# Designing a minibinder against an RNA methyltransferase

Target, an RNA methyltransferase from the Bacteroidota/Chlorobiota group: MKPDGEPGRSGFSAKKSNGRRFPSKRTIRGAFSCSAASFAVPFPSCRSIFMPTPLSNRRRKAIAALTRRRGRRRHDRTLVEGPRALRAALDADAPLVEVVVTPEGRGDPTVQALLEQLSVSVHETDPDTMTTLTDVETPQGVVAVAERRLRDPETVPEQIGEAGTVLVLDGIQDPGNVGTLLRTAAWFGAQAVVAGPGTAGLYGPKVMRAGAGSHWALPLARTDAPGPFLDRLRRHGAALYGADLQGTRADAWGPDRPSALVLGSEAHGLSAAVLDRLDLTVSLPGAPDRPAAESLNVAVAGGILLYEWLGP

Starting binder, 66 residues: SEEEKQRRFAEMRRRLEAQIAEAKRGAEAGDPIDAESYAYLKKIRAMADAGELDEAEILFIGFINS

Modelled complex:
């Protein structure tokens, strides 16, 4: 097989020298290995990126559906929007399915470098169609589809180990807070994050954007039954902690391992089922001479507690 | 205030009923995701009817954001 084709601009009149450049690099045609005839190609495989094919209407509909909960659940997939998120997904070996680019995205050197590392199909579409495939108004010329990577929640207690650390999200409704907590948990090396009922969807577009690629570096699960889940963690030796305004000061916490930390809803804190199971609650008291805000934002409080719990 | 809370819960109930109606139509059309959503949303409504308004709101907003 020979390399063929060079990325090019197609189908649209570009105006003026506003800094646009034609791509000049030839795309290497990929190799394939077919074993049905009991022979193998002896030379190294080319990268999977070939001449991008036009995005079919069937694929367009399936990908556009991933902007909604129903579509993400039906396909068990999510969107990875833009070159930065795609870089993070590639670096974490995320389960990519396919990539869609615009001609402008294909011509961008940053995106080109990402496309050269792919082993999945690449499709091309126009900018107007691209806006229907993402949750943001101004896509950066590339979007990828990835499989969701949710673990069976039953495996989390079974695999906790003697040094394990599990963050539990109990009814955290705001996607920005959830994504920030995932990012912070990944940063400090939590073993897993488990979302309970009422927590925003871990693979929703706002959580994905706020998580900044952390989803792929961090084992994630959901449980419908946080009480029984905590009971299983305890049976595997985990201490159970929770954030609560009435708790022990964080500087006196002294967390053990294995352990779990539960963060509660923005408006209501920890559920009664959770509170009844905790070995200790932990607090971040405010300055004694200041008017108290009712509470810190849960992602801010969670970040401080994650550092106390997991930080070097 | 108590009046603010009542208005908030009334709005949540209107939105919940709209989501139930939508999920019901999809469930009747044979969509298994909508059938699951319909069952879950009815559970939330039952919690609200039993007076567990704070818990029902948490679950409903989480559903909207999932």
């Amino acid at each position: 097989m020979k390399p063929d084709g060079e990325p090019g601009r197609s189908g649209f009149s570009a105006k003026k020298s506003n800094g646009r450049r034609f791509p000049s690099k030839r795309t290497i045609r990929g190799a394939f290995s077919c074993s049905a005839a009991s022979f193998a190609v002896p030379f190294p495989s080319c990268r999977s990126i070939f001449m991008p094919t036009p995005l079919s209407n069937r694929r367009r509909k399936a990908i556009a559906a991933l902007t909604r909960r129903r579509g993400r659940r039906r396909h068990d997939r999510t969107l990875v929007e833009g070159p930065r998120a795609l870089r993070a997904a590639l670096d974490a070996d995320a389960p990519l399915v396919e990539v869609v680019v615009t001609p402008e995205g294909r011509g961008d050197p940053t995106v080109q470098a990402l496309l050269e590392q792919l082993s999945v199909s690449v499709h091309e579409t126009d900018p107007d169609t691209m806006t229907t495939l993402t949750d943001v108004e101004t896509p950066q010329g590339v979007v990828a589809v990835a499989e969701r990577r949710l673990r069976d929640p039953e495996t989390v207690p079974e695999q906790i180990g003697e040094a394990g650390t599990v963050l539990v999200l109990d009814g955290i409704q705001d996607p920005g807070n959830v994504g920030t907590l995932l990012r912070t948990a990944a940063w400090f090396g939590a073993q897993a994050v488990v979302a309970g009922p009422g927590t925003a969807g871990l693979y929703g577009p706002k959580v994905m954007r706020a998580g900044a690629g952390s989803h792929w570096a961090l084992p994630l699960a959901r449980t419908d039954a946080p009480g029984p889940f905590l009971d299983r963690l305890r049976r595997h030796g985990a201490a159970l902690y929770g954030a609560d305004l009435q708790g022990t000061r964080a500087d006196a916490w002294g967390p053990d391992r294995p352990s779990a930390l539960v963060l509660g809803s923005e408006a209501h804190g920890l559920s009664a089922a959770v509170l009844d199971r905790l070995d200790l609650t932990v607090s971040l008291p405010g300055a004694p001479d200041r008017p108290a805000a009712e509470s810190l934002n849960v992602a801010v409080a969670g970040g401080i507690l994650l550092y106390e719990w997991l930080g070097p | 205030s108590e009046e603010e809370k009542q208005r908030r819960f009334a709005e949540m109930r209107r939105r919940l009923e709209a989501q139930i109606a939508e999920a019901k139509r999809g469930a009747e059309a044979g969509d298994p995701i909508d059938a699951e959503s319909y069952a879950y949303l009815k559970k939330i409504r039952a919690m609200a009817d039993a007076g567990e308004l704070d818990e029902a709101e948490i679950l409903f907003i989480g559903f909207i954001n999932s």

The target site has a positively charged helical patch (Arg69, Arg70, Arg72, Arg73, Arg74) and a surface made mostly of loops, including Gln173, Pro175, Pro197 to Gly201, and His268. Binder helix 2 faces the arginines, while helix 3 lies along the loops and reaches Arg69. Below, residues numbered up to 66 are the binder's, and higher numbers are the target's.

Every structure and effect on binding here is computed, not measured. Each trial mutates the running best, and its mutations carry forward only if it ranks better.

## Trial 1

Binder Asp54 rests against target His268, and Phe63 against Arg69. What does p.Asp54Leu/p.Phe63Glu do?

Result: Predicted affinity rises, making this the running best. Leu54 keeps the His268 contact. Glu63 forms salt bridges with Arg69 and Arg73, while Glu36 loses its bridge to Arg73. Either the nonpolar leucine or the new charge pairing could be responsible.

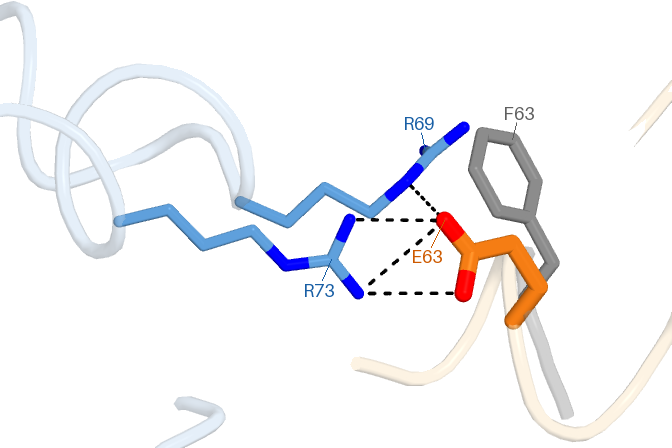
The p.Phe63Glu mutation beside target Arg69 and Arg73, with the old side chain gray, the new one orange and target residues blue. Here and below, any dashes link polar atoms that lie close in one sampled model; the discussion ignores those that don't recur across predictions.

## Trial 2

Binder Ile58 contacts Gly171, Ser265 and His268, and Ile64 grazes Arg69. Asn65 hydrogen-bonds to the Gln173 and Gly201 backbones. How does p.Ile58Leu/p.Ile64Thr/p.Asn65Met fare?

Result: It ranks far worse, and the binder cannot be placed reliably. Methionine lacks asparagine's hydrogen-bonding amide, a plausible cause, though no mutation is isolated.

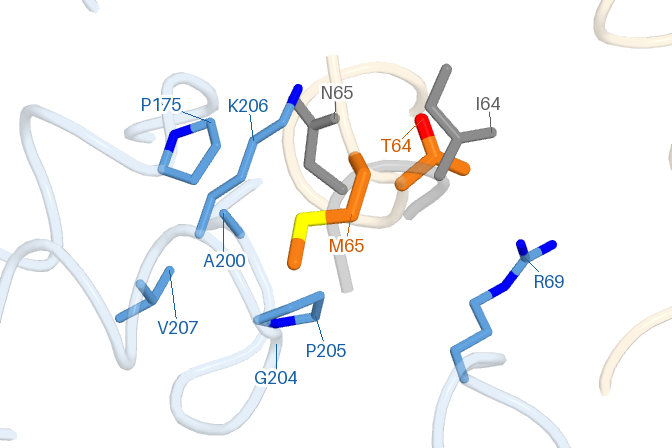
The p.Ile64Thr/p.Asn65Met mutations laid onto the earlier pose, near target Arg69, Pro175 and Ala200.

## Trial 3

Binder Ile61 touches Gln173, and Glu63 pairs with Arg69 and Arg73. What follows from p.Ile61Thr/p.Glu63Phe?

Result: Predicted affinity is essentially unchanged, so the running best stays. Thr61 still touches Gln173, and Phe63 lies against Arg69. Glu36 regains Arg73, perhaps offsetting the lost bridges.

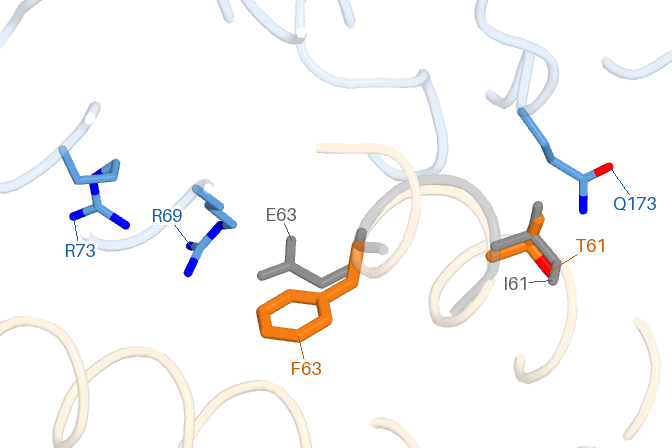
The p.Ile61Thr/p.Glu63Phe mutations with target Arg69, Arg73 and Gln173.

## Trial 4

Binder Asp34 pairs with Arg70, Ser37 scarcely reaches Arg73, and Glu63 bridges Arg69 and Arg73. How does p.Asp34Tyr/p.Ser37Asp/p.Glu63Phe compare?

Result: It ranks better and becomes the running best. Asp37 forms salt bridges with Arg69, Arg70 and Arg73, and Glu36 recovers Arg73. Tyr34 and Phe63 rest on Arg70 and Arg69 respectively. A central carboxylate flanked by rings probably suits arginines, which offer both charge and flat packing surfaces.

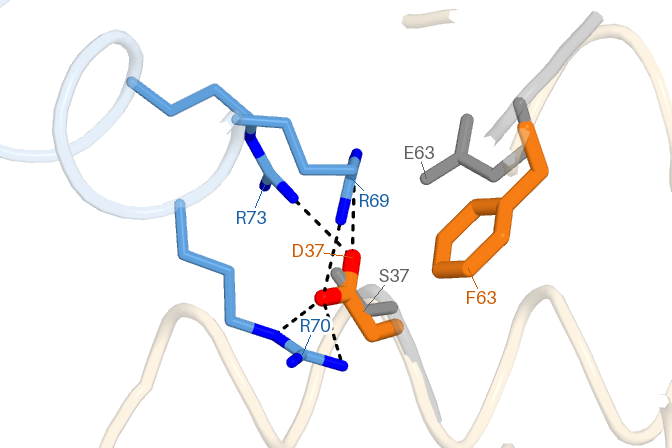
The p.Ser37Asp/p.Glu63Phe mutations with target Arg69, Arg70 and Arg73.

## Trial 5

Binder Glu22 pairs with Arg70 and Glu36 with Arg73, while Ile33 nestles among Arg70, Arg73 and Arg74. What does p.Glu22Arg/p.Ile33Glu/p.Glu36Tyr do?

Result: It is predicted to weaken binding. Glu33 gains a bridge to Arg73, but Tyr36 only packs there, and Arg22 brings positive charge near Arg70. Repulsion and lost pairing likely outweigh the gain.

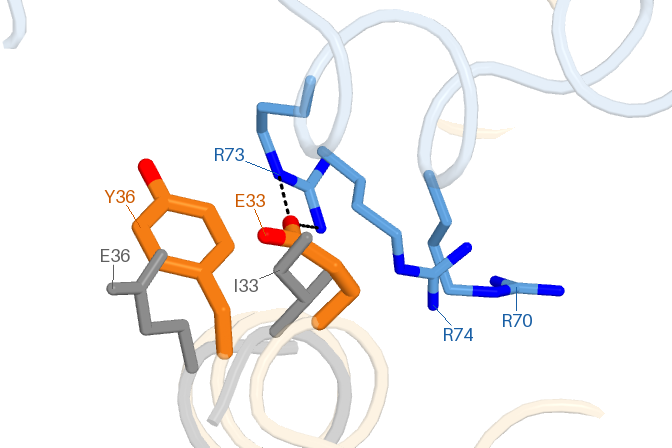
The p.Ile33Glu/p.Glu36Tyr mutations with target Arg70, Arg73 and Arg74.

## Trial 6

Binder Ile33 sits among the arginines, and the terminal Ser66 hydrogen-bonds to Arg69 and, through its backbone, Arg72. How does p.Ile33Gln/p.Ser66Arg fare?

Result: Predicted affinity falls sharply. Gln33 bonds to the Arg70 backbone but loses Arg73 and Arg74, and Arg66 sits near the like-charged Arg69. Both poorer packing and repulsion may contribute.

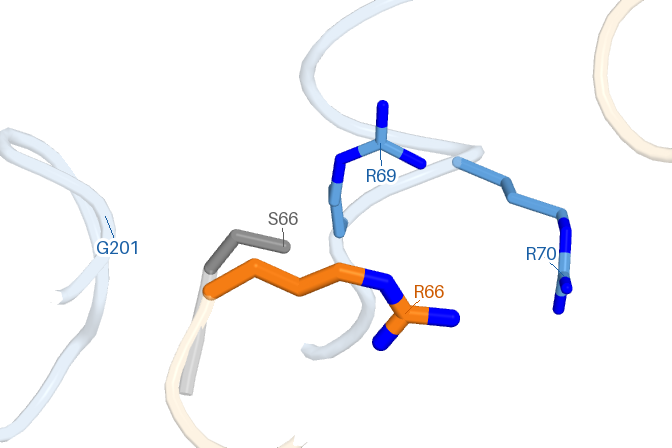
The p.Ser66Arg mutation with target Arg69, Arg70 and Gly201.

## Trial 7

Binder Tyr34 leans on Arg70, Asn65 bonds to Gln173 and Gly201, and Ser66 to Arg69 and Arg72. What follows from p.Tyr34Phe/p.Asn65Ala/p.Ser66Lys?

Result: This is expected to be a much weaker binder. Phe34 keeps Arg70, Ala65 retains only Ala200, and Lys66 turns to Asp135 and Pro205. Its salt bridge with Asp135 apparently cannot replace the terminal hydrogen bonds.

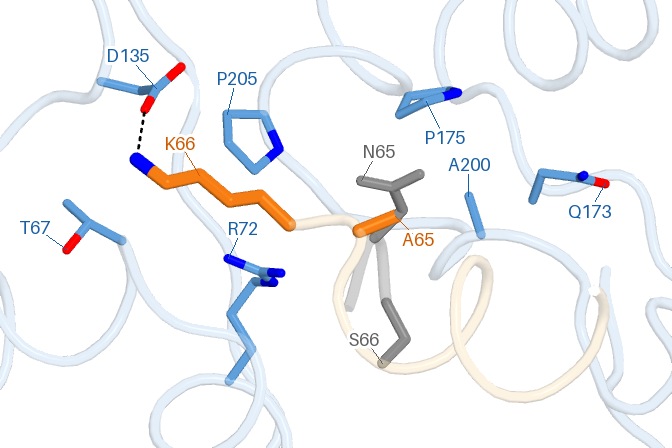
The p.Asn65Ala/p.Ser66Lys mutations near target Arg72, Asp135 and Gln173, with the old binder laid onto the new pose.

## Trial 8

Binder Leu53 has no lasting target contact, Ile61 touches Gln173, and Phe63 touches Arg69. How does p.Leu53Asn/p.Ile61Thr/p.Phe63Leu compare?

Result: It is predicted to strengthen binding and becomes the running best. Thr61 and Leu63 keep the same partners, and Asn53 has none. Ser66 trades its Arg69 hydrogen bond for one to the Gly201 backbone, while Asn65 loses Ala200 and Gly201. These contacts do not explain the gain.

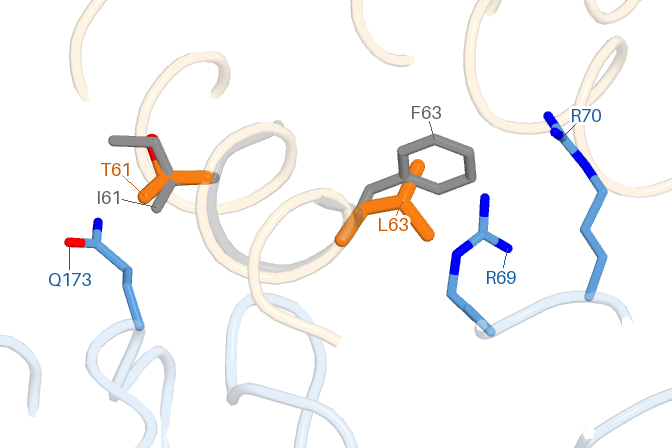
The p.Ile61Thr/p.Phe63Leu mutations with target Arg69, Arg70 and Gln173.

## Trial 9

Binder Asp31 pairs with Arg74 and Glu36 with Arg73, while Gly62 skims Gln173 and the Gly198 to Gly201 loop. What does p.Asp31Thr/p.Glu36Tyr/p.Gly62Ser do?

Result: Predicted affinity falls steeply, and no dependable bound arrangement emerges. Removing the acids probably hurts, and position 62 may lack room for a side chain.

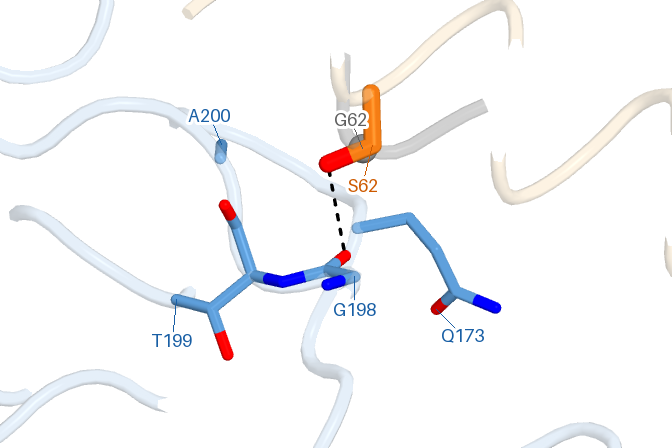
The p.Gly62Ser mutation with target Gln173, Gly198, Thr199 and Ala200.

## Trial 10

Binder Ile33 contacts the arginines, Ile58 meets Gly171, Gln173 and His268, and Gly62 skims the loops. How does p.Ile33Asp/p.Ile58His/p.Gly62Thr fare?

Result: It ranks far worse, with its placement uncertain. Lost nonpolar packing could explain this, as could crowding at position 62.

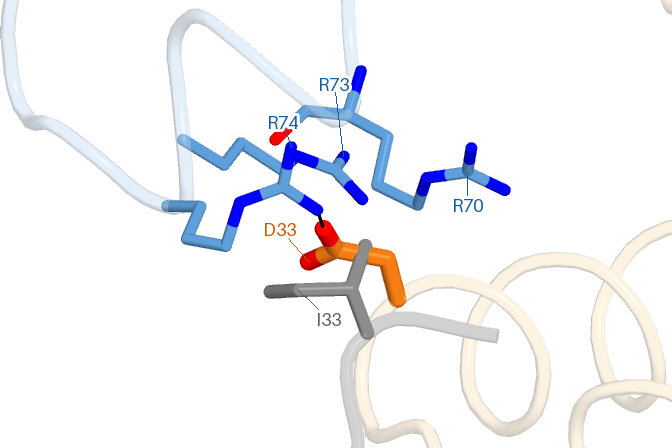
The p.Ile33Asp mutation with target Arg70, Arg73 and Arg74.

## Trial 11

Binder Ile33 and Tyr34 lie against the arginine patch, while Asn65 bonds to the Gln173 backbone and touches Pro175. What follows from p.Ile33Tyr/p.Tyr34Phe/p.Asn65Arg?

Result: A weaker binder is expected. Both rings preserve the arginine contacts, and Arg65 still touches Pro175. The missing hydrogen bond to Gln173 is a likely cost.

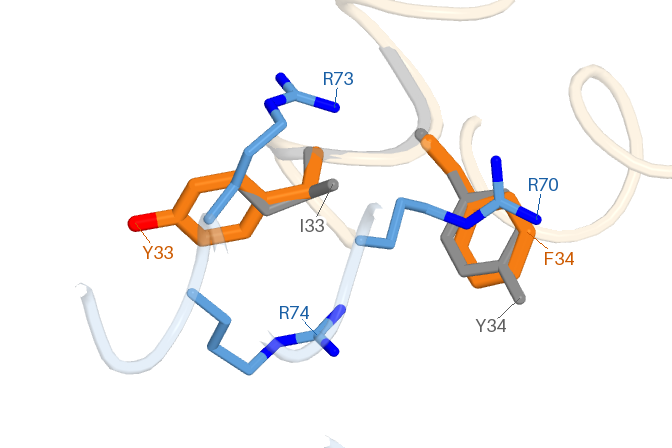
The p.Ile33Tyr/p.Tyr34Phe mutations with target Arg70, Arg73 and Arg74.

## Trial 12

Binder Glu36 pairs with Arg73, and Ile58 fits against Gly171, Gln173 and His268. How does p.Glu36Lys/p.Ile58Ser compare?

Result: It ranks worse. Lys36 finds no stable partner, and Ser58 exchanges the packing for a hydrogen bond to Ser265. That bond seems too little to repay the lost bulk and salt bridge.

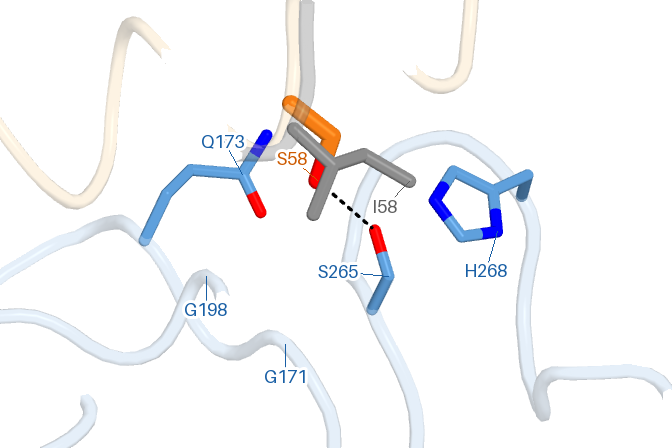
The p.Ile58Ser mutation with target Gly171, Gln173, Ser265 and His268.

## Trial 13

Binder Gln19 grazes Arg70, Tyr34 rests on it, and Glu36 pairs with Arg73. What does p.Gln19Lys/p.Tyr34Phe/p.Glu36Arg do?

Result: Predicted affinity falls. Lys19 makes no consistent contact, and Phe34 keeps Arg70. Arg36 lies near Arg73, probably turning attraction into repulsion.

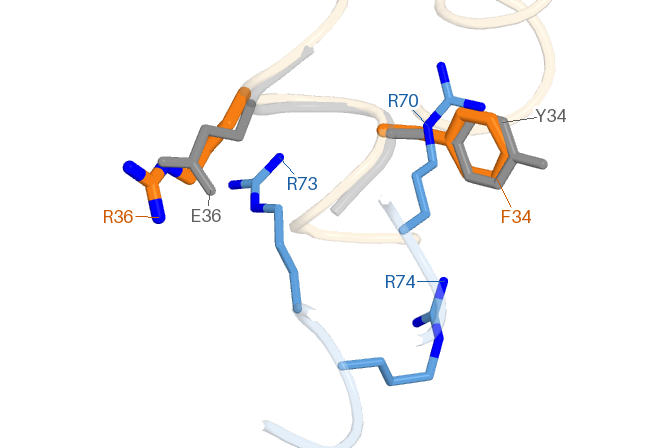
The p.Tyr34Phe/p.Glu36Arg mutations with target Arg70, Arg73 and Arg74.

## Trial 14

Binder Asp31 bridges to Arg74, Tyr34 leans on Arg70, and Leu54 now only brushes His268. How does p.Asp31Glu/p.Tyr34Gly/p.Leu54Glu fare?

Result: It is predicted to weaken binding greatly. Glu54 gains a hydrogen bond to His268, but Glu31 loses the Arg74 bridge and Gly34 leaves Arg70. Those losses likely dominate, and glycine may also destabilize helix 2.

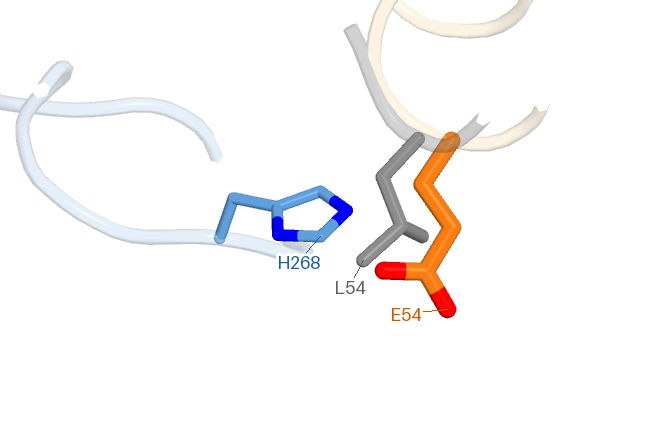
The p.Leu54Glu mutation with target His268.

## Trial 15

Binder Ile33 contacts Arg70, Arg73 and Arg74, Tyr34 contacts Arg70, and Leu63 contacts Arg69. What follows from p.Ile33Glu/p.Tyr34Trp/p.Leu63Phe?

Result: The design ranks far worse. The packing persists and Glu33 adds a bridge to Arg73, while Glu22 loses its bridge to Arg70. Bulky tryptophan might displace Arg70, but the contacts hardly explain so large a drop.

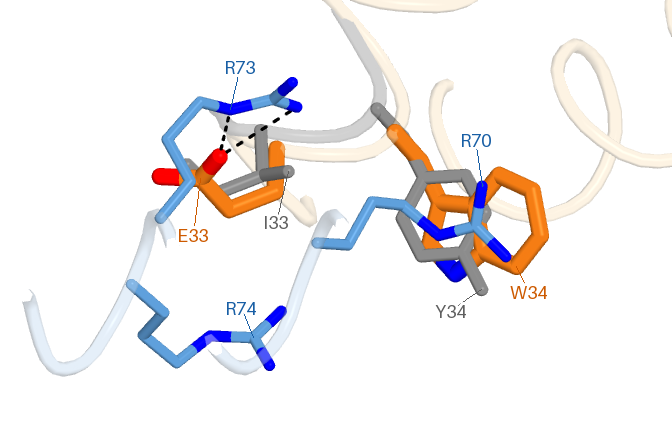
The p.Ile33Glu/p.Tyr34Trp mutations with target Arg70, Arg73 and Arg74.

## Trial 16

Binder Asp31 pairs with Arg74, Glu55 grazes His268, and Leu63 touches Arg69. How does p.Asp31Gln/p.Glu55Asn/p.Leu63Trp compare?

Result: It is expected to be a weaker binder. Asn55 and Trp63 keep the same neighbors, but Gln31 releases Arg74, and Asp37 loses Arg69. The broken salt bridges are a plausible cause.

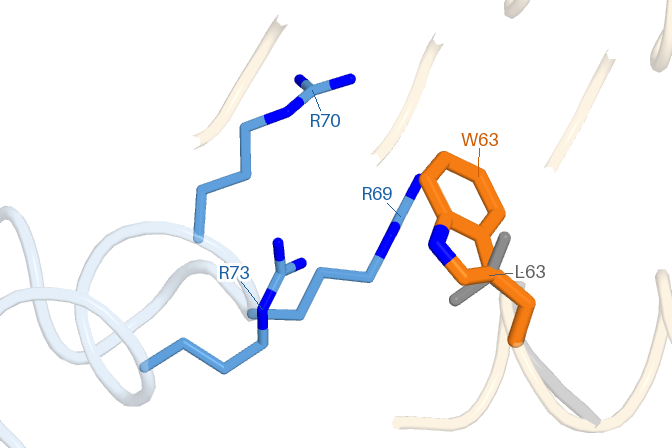
The p.Leu63Trp mutation with target Arg69, Arg70 and Arg73.

## Trial 17

Binder Glu22 pairs with Arg70, Asp31 pairs with Arg74, and Ile33 sits among the arginines. What does p.Glu22Tyr/p.Asp31Gln/p.Ile33Gln do?

Result: Predicted affinity falls a long way. Gln33 preserves the packing, but Tyr22 hardly reaches Arg70 and Gln31 has no regular partner. Losing both acids probably accounts for much of the drop.

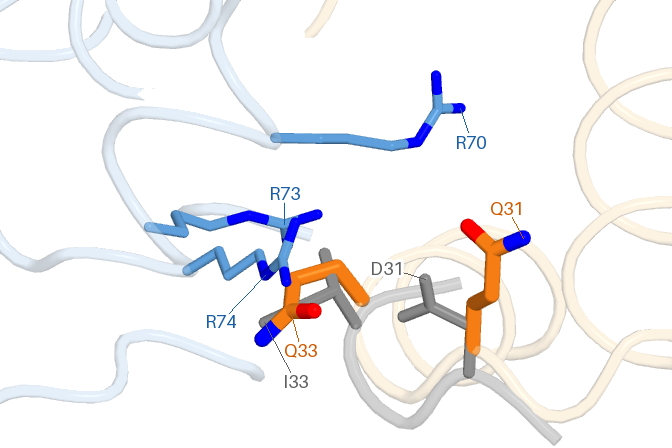
The p.Asp31Gln/p.Ile33Gln mutations with target Arg70, Arg73 and Arg74.

## What the predictions favor

The overall best comes from trial 8 and ranks far better than the start. It carries p.Asp34Tyr/p.Ser37Asp/p.Leu53Asn/p.Asp54Leu/p.Ile61Thr/p.Phe63Leu.

Final binder: SEEEKQRRFAEMRRRLEAQIAEAKRGAEAGDPIYAEDYAYLKKIRAMADAGENLEAEILFTGLINS

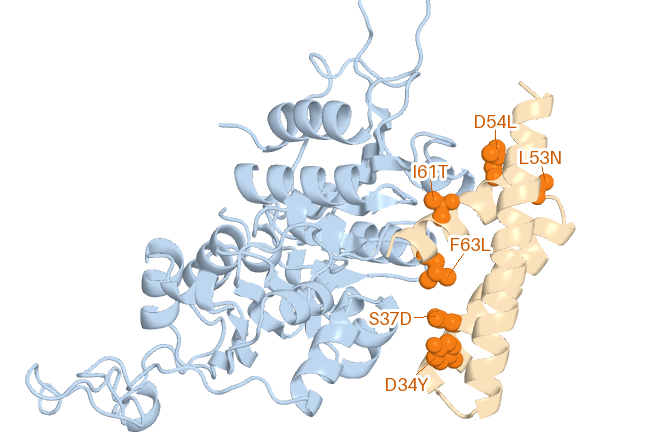
The final complex, with the target pale blue, the binder pale orange and side chains that differ from the start as orange spheres.

Because mutations always come in groups, preferences at single positions are inferences. Against the target's arginines, the predictions favor well-placed binder acids: Glu22 for Arg70, Asp31 for Arg74, Glu36 for Arg73, and Asp37 among Arg69, Arg70 and Arg73. Alongside these they favor packing from Ile33, Tyr34 and Leu63. More negative charge is not automatically useful, since every variant with an acid at position 33 ranks worse.

Against the target's loops, they favor nonpolar Ile58, tiny Gly62, and hydrogen bonds from Asn65 and Ser66. Position 61 appears to accept isoleucine or threonine beside Gln173, and Leu59, never mutated, rests on Pro197.

The predictions disfavor positive side chains near the arginines, loss of the paired acids, added bulk at position 62, and replacement of the terminal asparagine and serine.